Biochemist: What is the target?

Structural biologist: IscX, an Fe-S cluster assembly protein from Planctomycetota. The site is strongly acidic, spanning helices, loops and a tail rich in aspartate and glutamate. Every structure and binding effect here is a computational prediction, not a measurement.

Biochemist: Residues are numbered sequentially along each chain, without an antibody scheme.

Target: MGQDETFGWLDVELIGELLAQRHPTIDPLRVRFTQLRGLVEGLAGFVPDPEHPVNEKILETIQANWIEAKSDLRGGDEDDDGEE

Starting nanobody: QVQLVESGGGLVQAGGSLRLSCAASGRASYLGTSGWFRQAPGKEREFVAAIRLKRGSTYYADSVKGRFTISRDNAKNTVYLQMNSLKPEDTAVYYCAASYRRIRIVSDEGKYSYWGQGTQVTVSS

A model of the two together, with the target as the first chain:
Amino acid sequence: MGQDETFGWLDVELIGELLAQRHPTIDPLRVRFTQLRGLVEGLAGFVPDPEHPVNEKILETIQANWIEAKSDLRGGDEDDDGEE
Amino acid sequence: QVQLVESGGGLVQAGGSLRLSCAASGRASYLGTSGWFRQAPGKEREFVAAIRLKRGSTYYADSVKGRFTISRDNAKNTVYLQMNSLKPEDTAVYYCAASYRRIRIVSDEGKYSYWGQGTQVTVSS
């Protein structure tokens, strides 16, 4: 299993981006942490590492990254509108 | 996590060419955006070029359009900056940057999470 194709609980920035892409209509602030854990575990490529178990700090960080990633994805279709 | 390593910098005569490489390691296959920034002595760091890694869309600062080409090799997790018709004002440390995010405004350096150490490009007249 190649490192480039899987990720785990410590990949909090990547998880935030993937949640924003996969669940564009979910408000991250309305998701309880037990539900958040389930959403992360449902992401393709997620493989938990027993040596790095999830905790509340990790989930808080994922939630923050999800909020930020969702803001960046507004208008995120195939166009190339990368101006300032 | 992602680590970025630049290479290909050096000394070149005005009118010459260089090709910079940015090799990404770690969880690099998930990267969404990569770009190049540069900083000349005594100046603020400025945007040079960016590429959206999934779709291949490219973006350039006005000062380099037509002379520089950004490209990618996703199989190698590597991004390139081909720099042609170099001018003394292109002299700078060039930094590779990347993010998992799409990044709406690709010139906003604050949106890039990962940065290389930089490679010096010096263009003599």

In the first step, does K111R in the binder's CDR3 disrupt association with the target?

Structural biologist: No, predicted association is essentially unaffected. K111 forms a salt bridge with target D72, which arginine only grazes despite keeping the charge. The starting design remains the running best.

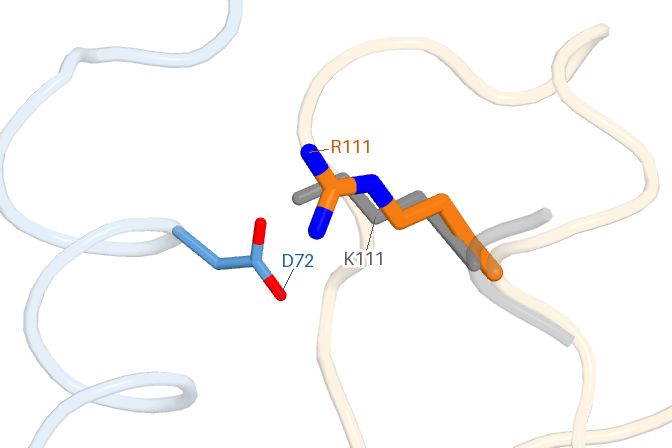
K111R near target D72, with the old side chain gray, the new one orange and target residues blue. These views use one predicted model apiece and draw its polar contacts as dashes; the text goes by what most predictions agree on, which may be fewer bonds.

Biochemist: Does the binder bind better with R102E and V106T, both in CDR3?

Structural biologist: No, about the same in the model. R102 rests against target L73, while glutamate only brushes L73 and E17, and the pose shifts. Neither residue at 106 makes steady contact. Positive charge at 102 seems dispensable here, but neither change is kept.

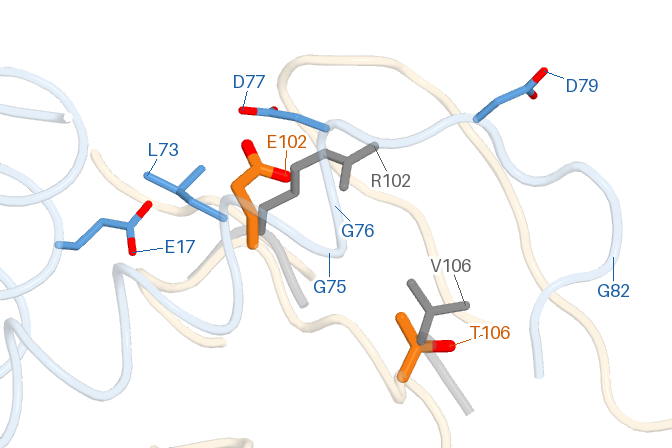
R102E and V106T, with target E17, L73 and nearby tail residues.

Biochemist: Is Y100N in CDR3 an upgrade?

Structural biologist: No, a large predicted downgrade. Y100 lies against target E13 and L14, and with asparagine no reliable pose emerges. A small polar side chain probably cannot cover that helical surface as the ring does.

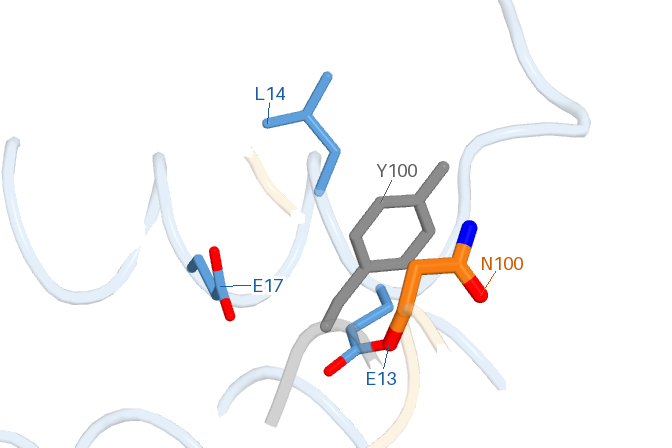
Y100N beside target E13, L14 and E17.

Biochemist: Tell me if R102L compromises binding.

Structural biologist: Yes, predicted binding is compromised. Leucine might seem a natural replacement for arginine against target L73, yet the binder's placement becomes uncertain. The contacts don't explain why.

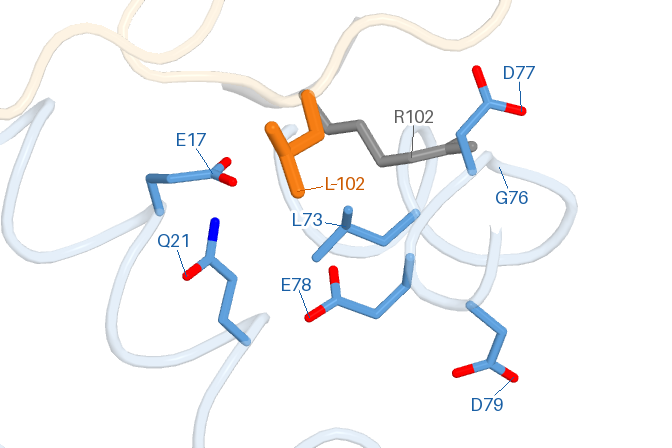
R102L, with target E17, Q21, L73 and D77.

Biochemist: Does R102V disrupt association?

Structural biologist: No, computed association is about the same. Valine preserves the packing against target L73, so hydrophobicity alone cannot explain leucine's result. We still keep the starting design.

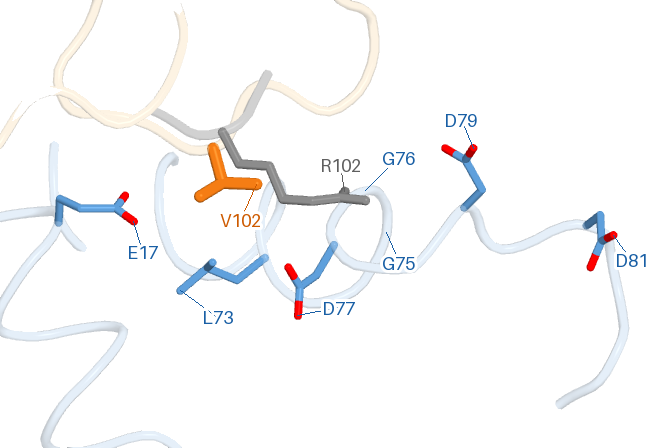
R102V, with target E17, L73 and D77.

Biochemist: Does it bind better with S29R in CDR1 and R101Y in CDR3?

Structural biologist: No, it is predicted to bind far worse. S29 hydrogen-bonds to the backbone of target D4, R101 forms salt bridges with E68 and D72, and the variant has no dependable pose. Losing the charge between those acids is a plausible cause, but S29R could also be responsible.

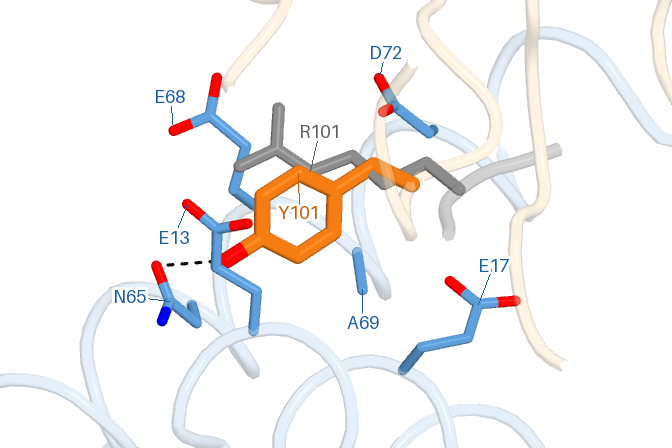
R101Y near target E68, A69 and D72.

Biochemist: Is Y30I in CDR1 an upgrade?

Structural biologist: No, a predicted downgrade, with no convincing pose. Y30 hydrogen-bonds to the backbone of target E5 and packs against E5, F7 and L14. Isoleucine is hydrophobic but lacks the ring and hydroxyl that likely suit this patch.

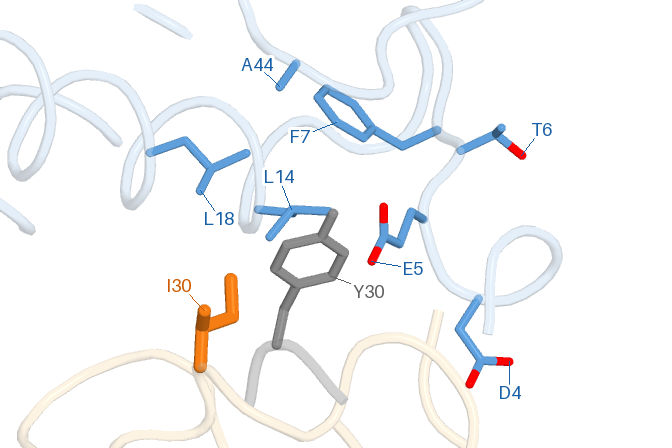
Y30I, with target E5, F7 and L14.

Biochemist: Tell me if R102G with R104M, both in CDR3, compromises binding.

Structural biologist: Yes, severely in the prediction. R102 leans on target L73 and R104 skims D72 and G75, whereas the variant cannot be placed reliably. Removing both charges beside an acidic surface may hurt, as may glycine's flexibility.

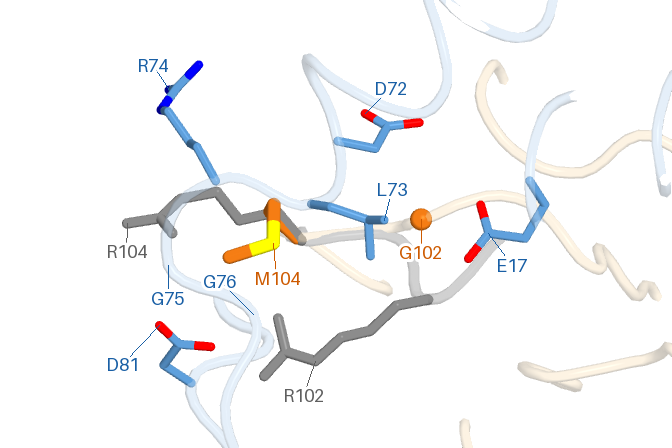
R102G and R104M laid onto the earlier design's pose, near target D72, L73 and G75.

Biochemist: Does Y59H in CDR2 disrupt association?

Structural biologist: No, predicted association is promoted. Tyrosine packs on target D80. Histidine instead packs on D79 and D81, hydrogen-bonding to D81 and the backbone of D79. Binder R52 also gains a salt bridge with D80, and binder S99 a hydrogen bond to E13. The compact polar ring seems to suit the acidic tail, and this becomes the running best.

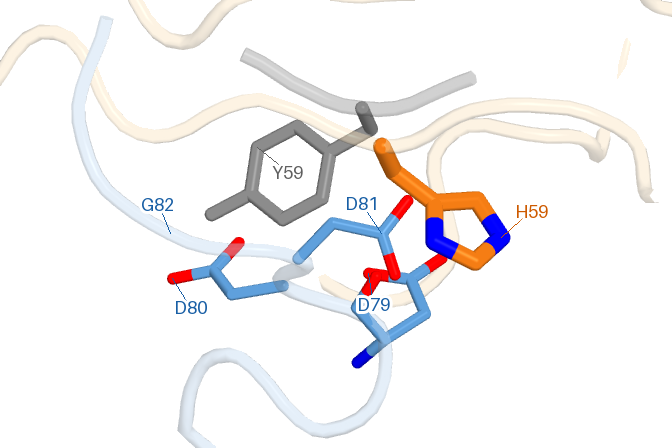
Y59H beside target D79, D80 and D81.

Biochemist: Does that design bind better with S99I and R102P in CDR3?

Structural biologist: No, far worse in the model, with no trustworthy pose. Isoleucine cannot make S99's hydrogen bond to target E13. In the running best, R102 bonds to the backbone of D72 and L73, packs on L73 and G76, and pairs with D77. Proline lacks that reach and may distort the loop, though either change could be at fault.

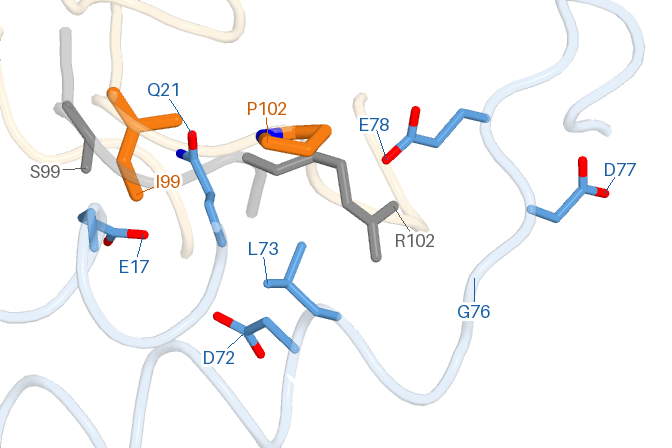
R102P and S99I, with target D72, L73, G76 and D77.

Biochemist: Is R27K in CDR1 with R102S an upgrade?

Structural biologist: Yes, a predicted upgrade, and both carry forward. Like arginine, K27 bonds to the backbone of target T6 and packs on F7 and D11. It loses the D11 salt bridge and T6 packing, but adds a bond to Q3's backbone and packing on D4. S102 gives up arginine's contacts for light touches on E17, D72 and L73, and binder S99 loses its bond to E13. With so much lost, the contacts don't clearly explain the gain.

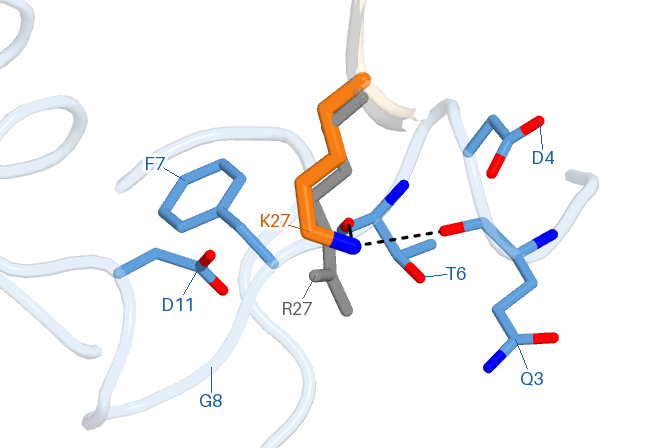
R27K, with target Q3, D4, T6, F7 and D11.

Biochemist: Tell me if Y100L with I105F in CDR3 compromises binding.

Structural biologist: Yes, predicted binding is badly compromised. L100 still packs on target E13 and L14, and F105 rests on E83 where isoleucine grazed D79. Binder S102 gains a backbone hydrogen bond to E17, while K27 loses its bond to T6. Losing the ring at 100 may matter, as with Y100N, but this step doesn't isolate it.

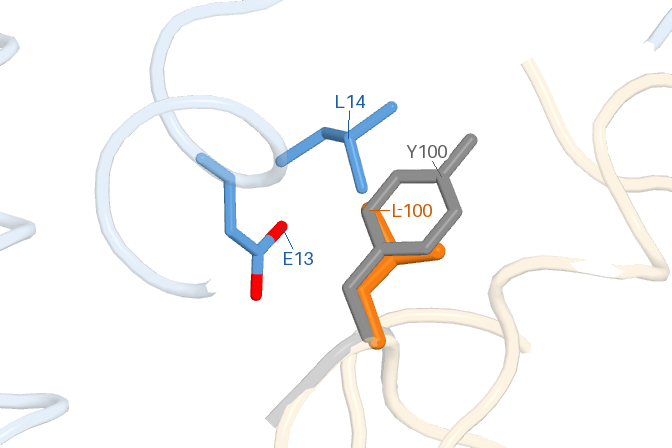
Y100L beside target E13 and L14.

Biochemist: Does reverting with H59Y disrupt association?

Structural biologist: Yes, computed association is strongly disrupted. H59 packs on target D81, whereas tyrosine packs on and hydrogen-bonds to D80. Histidine is thus favored in both backgrounds, perhaps because it holds the tail in a better arrangement.

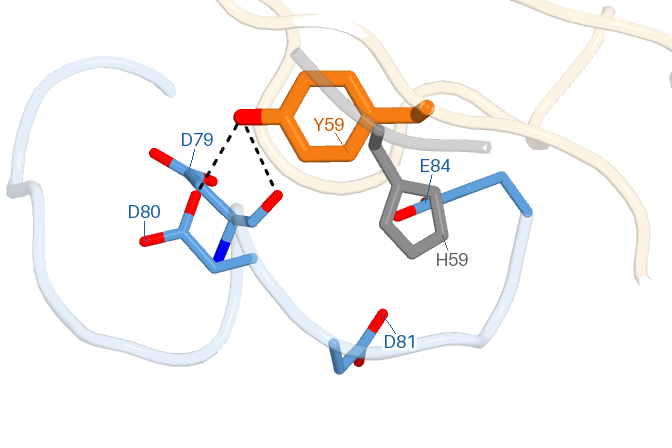
H59Y, with target D79, D80 and D81.

Biochemist: Does it bind better with R55K in CDR2 and Y100F?

Structural biologist: Yes, better in the prediction, making this the running best. F100 keeps the packing on target E13 and L14, suggesting the hydroxyl is unnecessary. K55 trades arginine's D77 salt bridge for glancing contact with E78 and D79, and binder S99 regains its bond to E13. Neither change can take sole credit.

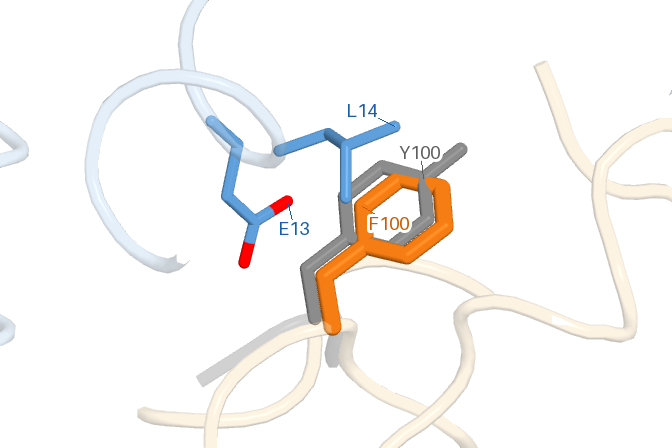
Y100F beside target E13 and L14.

Biochemist: Is Y30D an upgrade?

Structural biologist: No, a steep predicted downgrade. Y30 still bonds to target E5 and packs on E5, F7 and L14, while aspartate leaves the pose unresolved. It probably both uncovers the hydrophobic patch and repels nearby acids.

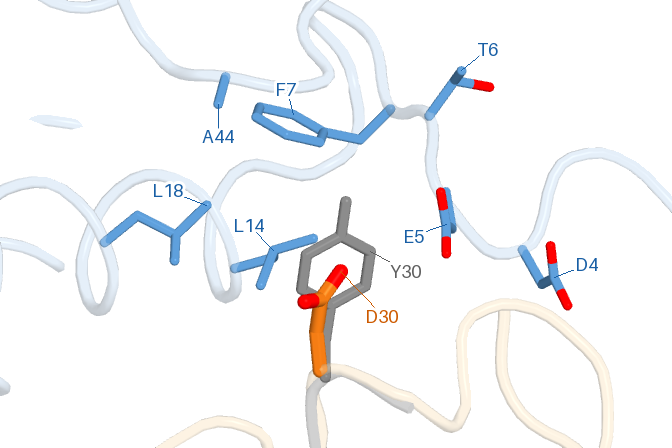
Y30D, with target D4, E5, F7 and L14.

Biochemist: Tell me if R52N in CDR2 with Y114R in CDR3 compromises binding.

Structural biologist: Yes, heavily in the model. R52 lightly touches target D77, D79 and D80, and Y114 brushes E13. Neither replacement makes steady contact, and the pose shifts. R52's charge may help attract the tail, though such faint contacts explain little.

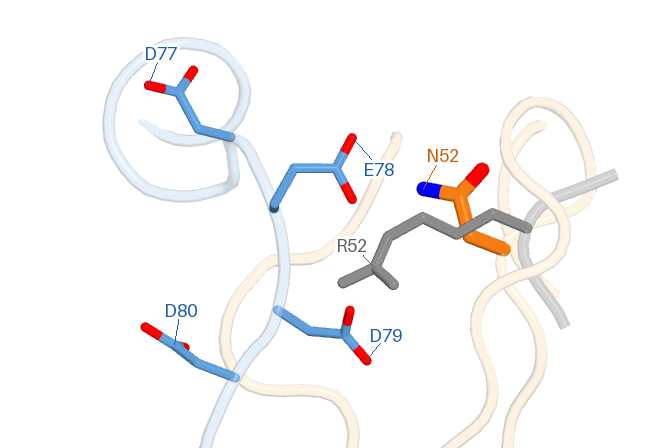
R52N near target D77, E78, D79 and D80.

Biochemist: Does I103L in CDR3 disrupt association?

Structural biologist: No, predicted association is promoted, and the change is kept. Isoleucine grazes target D72, and leucine just grazes D72 and D77, but the pose shifts. Binder Y30 gains packing on L18, R52 a hydrogen bond to D79's backbone and S57 one to D77, while K111 loses its D72 salt bridge. The benefit is probably indirect.

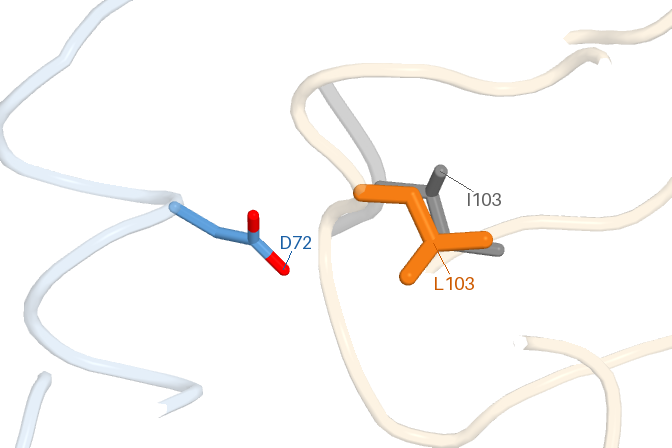
I103L near target D72.

Biochemist: Which design is best overall?

Structural biologist: That one, carrying R27K, R55K, Y59H, Y100F, R102S and I103L. It is predicted to bind far better than the start, with a confidently modelled interface.

Final nanobody: QVQLVESGGGLVQAGGSLRLSCAASGKASYLGTSGWFRQAPGKEREFVAAIRLKKGSTHYADSVKGRFTISRDNAKNTVYLQMNSLKPEDTAVYYCAASFRSLRIVSDEGKYSYWGQGTQVTVSS

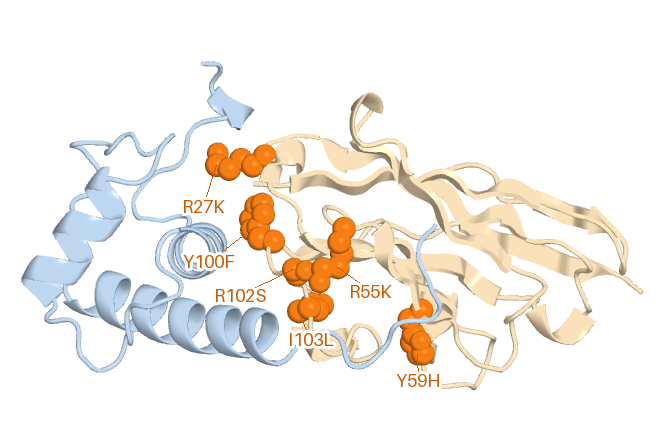
The final complex, with the target pale blue, the binder pale orange and side chains differing from the start as orange spheres.

Biochemist: What does this target want from a binder?

Structural biologist: The predictions favor aromatic rings on its hydrophobic patch: binder Y30 against target F7, L14 and L18, and F100 against E13 and L14. Around the acids, they favor positive or hydrogen-bonding side chains. In the final model, binder K27 lies by target D4 and D11, R101 pairs with D72, R104 with E78, and R52 and K55 with D77. Binder H59 bonds to target D81, while framework K65 and R72 pair with D81 and E84, although those framework positions are untested.

Leucine is favored at binder position 103, and 102 needs no charge, accepting serine or valine, though leucine fares worse. The predictions argue against nonaromatic residues at 30 and 100 and tyrosine at 59. Less certainly, since these changes come in pairs, they discourage glycine or proline at 102 and removing the arginines at 52, 101 and 104.